Engineer: A phenylalanine on a helix, next to an exposed strand edge, marks this site on a thioesterase domain-containing protein. The target sequence is MSVPGNLVSTITAPLRWGDMDAYGHANNTVYFRFFEEARIVWLADINIGMDGPTGPIIIKTSATFLKELKHPANLVITTFADKAGNTSLDTYHEIKDADSGQLYAEGYAKLVWFDHNTRSSCPLPDALRALATHA

The starting minibinder is SNYEDIDAEDLRRFNYSEEELREVAESFDPEFPPEDVDVFFILNEDGSTTIELYSRKYAELYGQDEPLDFGGLPVFRFRFKR

Here is the predicted structure of the unmutated complex.
């Protein structure tokens, strides 16, 4: 199995010409930006916005590069949720080619819910905990 | 856990420049300096490389320190200076 956790979101996105470096390959930051976009879209779909009094912070994030991204490509980015604790959540991602199914990269982020007013960690929103409970 | 510290000259072995890696670290969280981020290069058994960014400041502040465990894989740590 490639990544752990329960599938919680699937988005599609084109690889853009502007994402390429001078050598015709995706800039290294591009992978993290796709993971971030997928995560933000997922949270929005369950009514968790980034502009509230609480929100996620990332303690660590990683990317595993399996095949180079090269323009043109249409991508499918999947998000998985795992190990929901009181304040934390592991998230995993895959980037695949929409046409061939080729796996390009795997991603990970450890999220901690943070209260911007108290400047401390806080419990996960109920919506996230419910997803972990249904796993 | 077992990792080797590397410097900016060594980054080319992993196909990064310091400038590129700083951009990655800043995109991770644009509000804290890259100097608070550890970067690990992890060499997987299948030949792929994993890059992991770890915020020392947030881990400490929010009590989320976890033991580093890279499963015995070869690992190299880079830290930004200043």

Analyst: The binder's second strand pairs with that edge, backbone to backbone, while its Val24, Ile51 and Leu53 surround the phenylalanine, target Phe32. All structures and changes in binding here are computed, not measured.

Engineer: Do the binder swaps Tyr16Val and Tyr62Phe improve complementarity at the interface?

Analyst: Yes, predicted binding improves, and this becomes the baseline. In the binder's third helix, Tyr62 touches only target Ile57, whereas Phe62 also reaches Ile59, Val112, Phe114 and Ser121. Shedding the hydroxyl plausibly suits that largely nonpolar patch. Loop residue Val16 keeps target Asn28 and adds Thr29, while binder Phe14 and Asn15 gain hydrogen bonds. Either swap could be responsible.

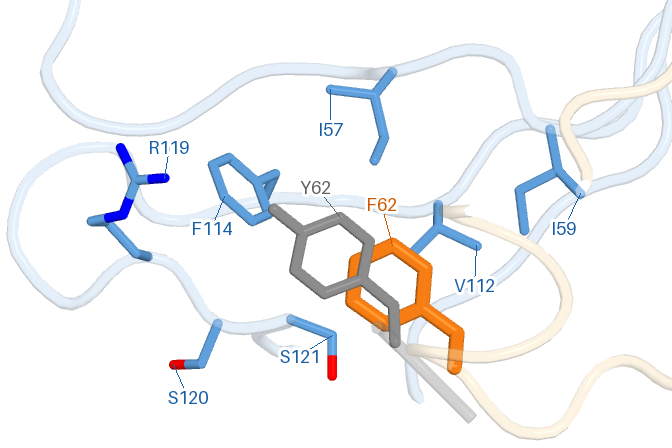
Tyr62Phe is shown with the old side chain gray, the new one orange, and target residues including Ile57, Ile59, Val112 and Phe114 blue. Here and below, any dashes link polar atoms that lie close in one sampled model; the description keeps to bonds found in a majority of the models.

Engineer: Do Glu20Asp and Glu66Asp give better predicted affinity than the baseline has?

Analyst: No, it is computed to be about equal, so the baseline stays. In the second helix, the shorter Asp20 still hydrogen bonds to target Asn27. Loop residue 66 loses its salt bridge to target Lys60, which suggests that this bridge is dispensable.

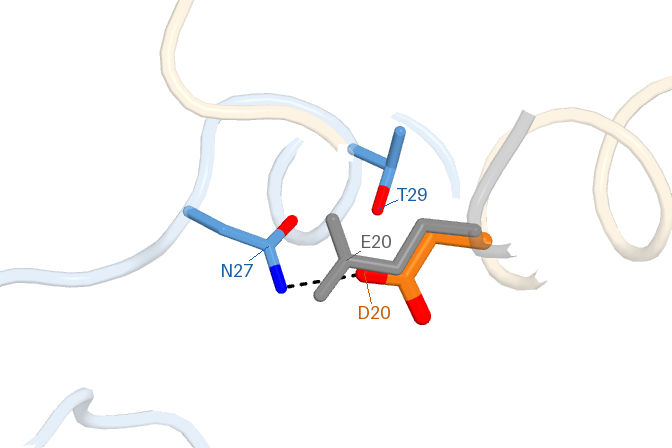
Glu20Asp is shown beside target Asn27 and Thr29.

Engineer: Could you check whether Ser48Met with Thr50Tyr is expected to make a stronger partner?

Analyst: The prediction is a weaker one. On the pairing strand, Met48 rests against target Leu66, which serine only grazes. Tyr50 trades threonine's hydrogen bond to target Thr64 for one to Ser62. Losing a compact, strand-favoring threonine may outweigh the new contacts.

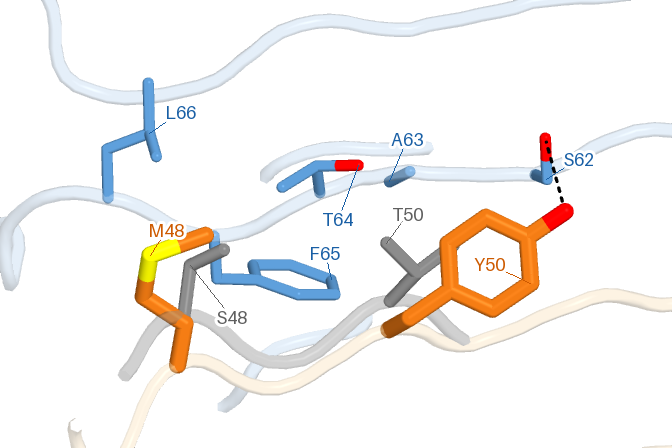
Thr50Tyr and Ser48Met appear along target Ser62 through Leu66.

Engineer: Does the interface fit better with Ser48Arg and Glu52Ala?

Analyst: No, modelled binding is essentially unchanged. Arg48 lies against target Thr64 and Leu66, while Ala52, farther along the strand, gives up most of glutamate's contact with target Lys60 and Ser62. The effects may cancel, or both may be small.

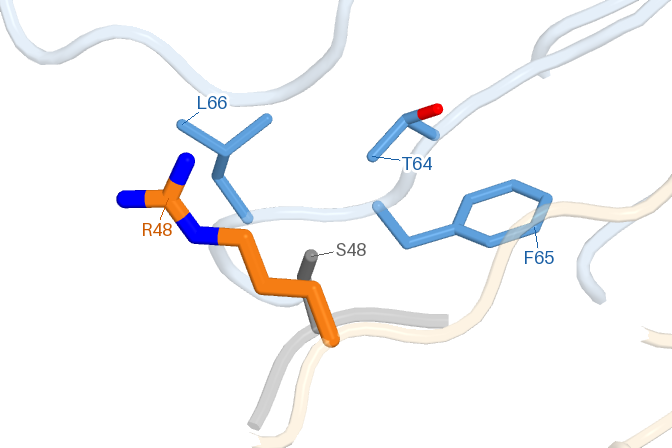
Ser48Arg is drawn with target Thr64, Phe65 and Leu66.

Engineer: Do Glu20Trp and Thr50Ile raise the computed affinity?

Analyst: No, predicted affinity is poorer. Trp20 reaches target Arg33 but loses the hydrogen bond to Asn27. Ile50 touches target Thr64 but has no hydroxyl to bond with it. The added bulk seems a poor substitute for these polar links.

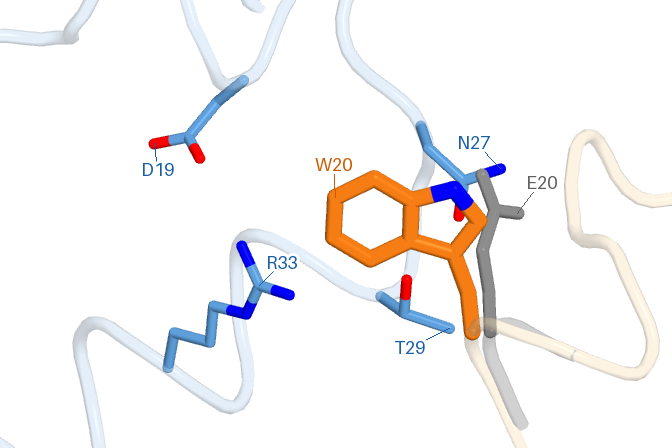
Glu20Trp appears with target Asp19, Asn27, Thr29 and Arg33.

Engineer: Do Thr50Leu and Glu66Tyr make the surfaces more complementary?

Analyst: No, predicted binding worsens greatly. Leu50 meets target Ala63 and forfeits the Thr64 hydrogen bond. Tyr66 finds no lasting contact, and both it and binder Glu52 part from target Lys60. Losing that salt bridge is tolerated in the Glu66Asp trial, so suspicion falls on position 50, though the contacts don't explain so large a drop.

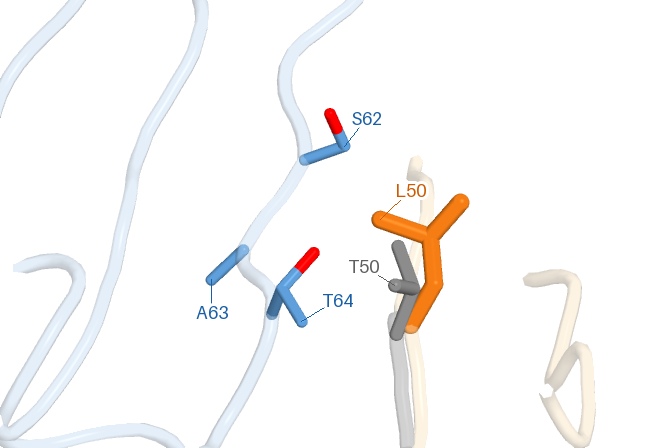
Thr50Leu is shown against target Ser62, Ala63 and Thr64.

Engineer: Is affinity expected to beat the baseline with Glu20Asp and Leu53Phe?

Analyst: No, expected affinity is about equal. Like leucine, Phe53 contacts target Phe32 and Thr61 and keeps the backbone bond to Thr61, so this strand position apparently accepts another large hydrophobe. Asp20 loses its bond to target Asn27 here, at no evident cost.

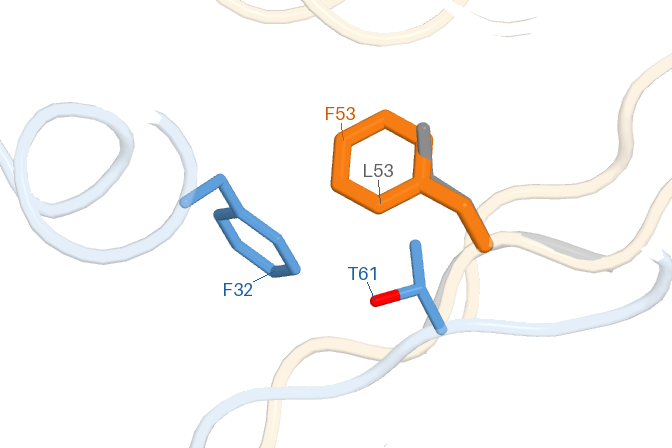
Leu53Phe is drawn beside target Phe32 and Thr61.

Engineer: Would Glu23Phe with Leu53Val give the target a stronger predicted partner?

Analyst: No, a weaker one is predicted. Phe23, in the second helix, leans on target Arg33, which glutamate hardly reaches. Val53 keeps the backbone pairing but falls short of target Phe32, and that lost nonpolar contact is a likely cause.

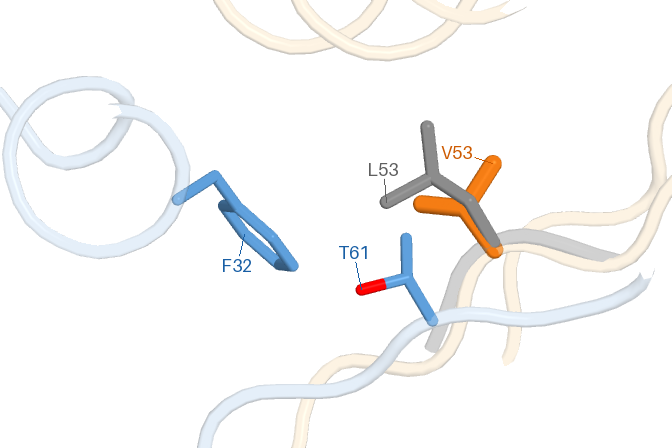
Leu53Val appears with target Phe32 and Thr61.

Engineer: Do Phe28Val and Glu52Leu improve the fit?

Analyst: No, computed binding stays about the same. Val28, in the second helix, still touches target Ile58 and Thr61, so the ring seems unnecessary for reaching them. Leu52 keeps target Ser62 but leaves Lys60. Binder Phe14 and Asn15 also lose contacts, with no apparent net penalty.

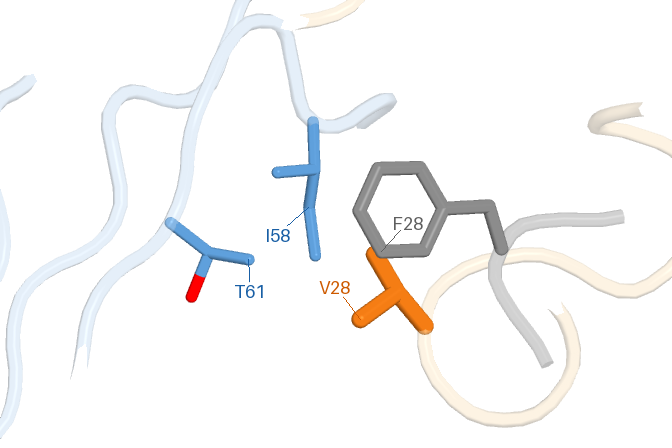
Phe28Val is shown near target Ile58 and Thr61, with the old binder laid onto the new pose.

Engineer: Do Glu52His and Leu53Glu bring better modelled affinity?

Analyst: No, modelled affinity is poorer. His52 preserves glutamate's contacts, but Glu53 loses its packing against target Phe32 and Thr61, keeping only the backbone bond. A carboxylate probably suits that aromatic neighborhood badly. Binder Asn15 also disengages, and a new salt bridge from binder Glu23 to target Arg33 does not compensate.

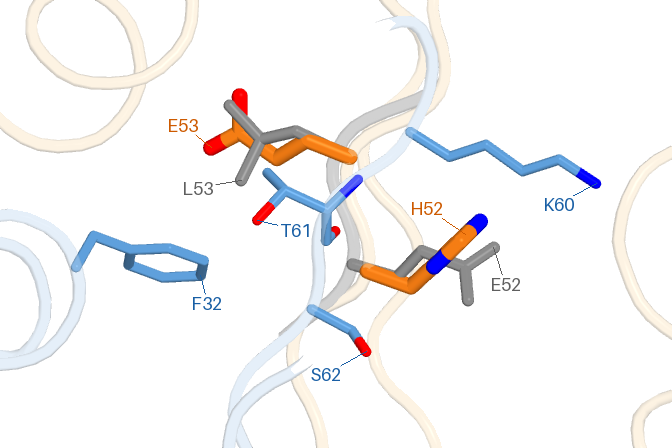
Leu53Glu and Glu52His are drawn with target Phe32, Lys60, Thr61 and Ser62.

Engineer: Could you check whether Thr50Met and Ile51Val make a stronger partner in the predictions?

Analyst: They make a weaker predicted partner. Met50 touches target Ser62 in place of bonding to Thr64. Val51 retains target Phe32, Phe65 and the backbone bond to Ala63, though it may fill the space less well. Binder Asn15 again lets go, so several losses could contribute.

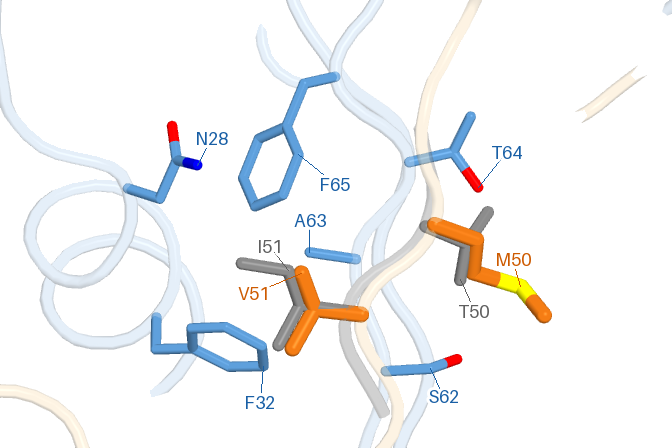
Ile51Val and Thr50Met appear among target residues including Phe32, Ser62, Thr64 and Phe65.

Engineer: Does complementarity improve with Phe28Asp and Ser55Ala?

Analyst: No, predicted binding is about unchanged. Asp28 keeps target Ile58, loses Thr61 and sits near the like charge of Glu36. On the strand, Ala55 adds packing to its backbone bond with target Ile59, and binder Phe62 picks up target Ser120. Those gains may offset the repulsion.

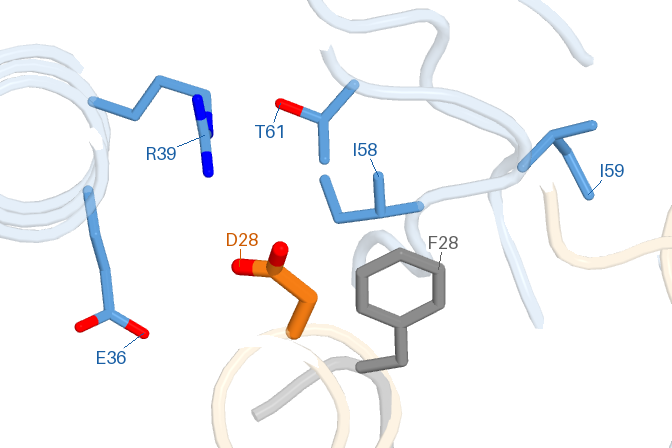
Phe28Asp is shown with target residues including Glu36, Arg39, Ile58 and Thr61.

Engineer: Do Phe28Leu and Leu53Pro give higher expected affinity?

Analyst: No, expected affinity is lower. Leu28 holds target Ile58 but not Thr61, and binder Asn15 loses its contacts. Pro53 keeps leucine's contacts, including a backbone bond to target Thr61, so these explain little. Proline lacks an amide hydrogen and fits strands poorly, which may strain the pairing.

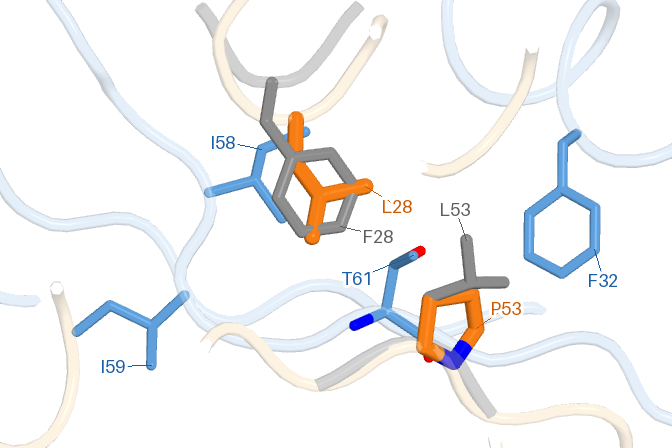
Leu53Pro and Phe28Leu are drawn with target Phe32, Ile58, Ile59 and Thr61.

Engineer: Would Asp29Phe with Glu52Leu be predicted to make a stronger partner?

Analyst: Yes, a stronger one is predicted, and it becomes the baseline. Binder Asp29, in a loop, has no stable contact, whereas Phe29 covers target Ile58 and Ile59. Neighboring Phe28 now meets target Phe32 and Glu36. Leu52 again keeps target Ser62 and drops Lys60. Since Glu52Leu brings no net gain alongside Phe28Val, the new ring is the likelier contributor, although no trial isolates it.

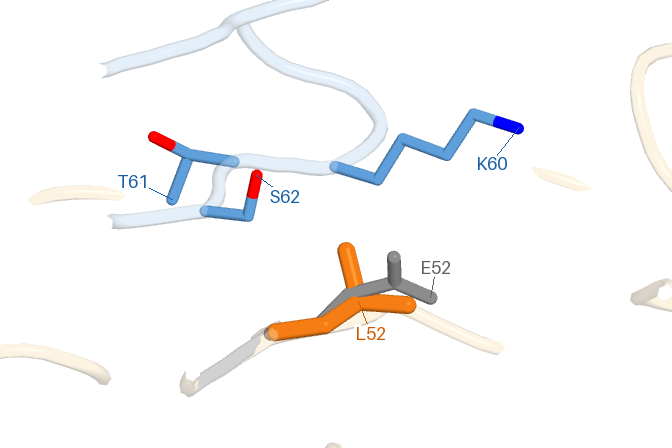
Glu52Leu appears beside target Lys60, Thr61 and Ser62.

Engineer: Do Val24His and Ile51Arg improve the fit over this baseline?

Analyst: No, computed binding is far worse. His24, in the second helix, still touches target Thr29 and Phe32. Arg51 remains against target Phe32 and Phe65 but loses Asn28, and binder Phe28 leaves target Glu36. With most contacts intact, the probable cost is crowding polar and charged groups into a hydrophobic cluster.

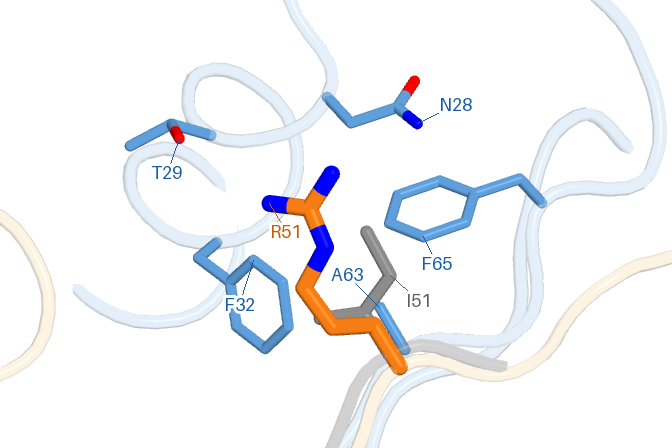
Ile51Arg is shown among target Asn28, Thr29, Phe32, Ala63 and Phe65.

Engineer: Do Ser27Gly and Leu53Phe offer better predicted affinity?

Analyst: No, predicted affinity is about equal. Gly27, in the second helix, gives up only a glancing contact with target Glu36. Phe53 preserves leucine's contact with target Phe32 and its backbone bond to Thr61, again suggesting that either side chain serves.

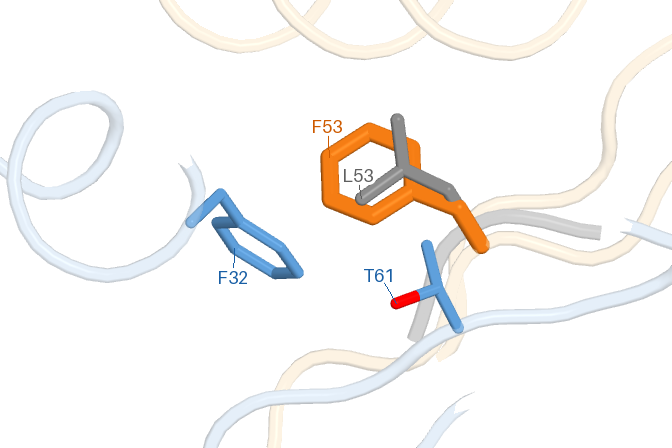
Leu53Phe is shown with target Phe32 and Thr61.

Engineer: Which design comes out best overall?

Analyst: The one carrying Tyr16Val, Asp29Phe, Glu52Leu and Tyr62Phe, which is predicted to bind far better than the start. Its sequence is SNYEDIDAEDLRRFNVSEEELREVAESFFPEFPPEDVDVFFILNEDGSTTILLYSRKYAELFGQDEPLDFGGLPVFRFRFKR

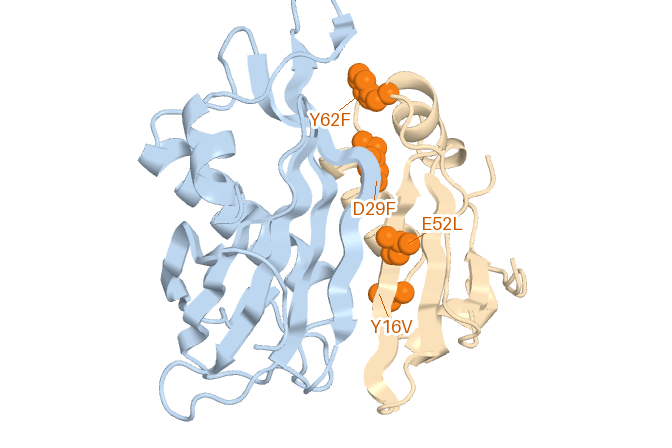
The whole final complex shows the target in pale blue and the binder in pale orange, with side chains that differ from the start as orange spheres.

Engineer: What does this target want from a binder?

Analyst: The predictions favor a strand, binder residues 49 to 55, paired with target Ile59 through Phe65. Around target Phe32 they favor hydrophobic side chains: valine at binder position 24, isoleucine at 51, and leucine or phenylalanine at 53. They also favor phenylalanine at 29, over target Ile58 and Ile59, and at 62, against target Ile57, Ile59, Val112 and Phe114. Threonine looks preferable at 50, where it hydrogen bonds to target Thr64, since every trial replacing it fares worse.

Because the swaps come in pairs, these assignments are inferences. Binder positions 28 and 52 seem comparatively tolerant, and extra contacts alone guarantee nothing. The predictions argue against replacing Thr50 with larger hydrophobes, putting valine, glutamate or proline at 53, or pushing bulky polar or charged side chains into the cluster around target Phe32.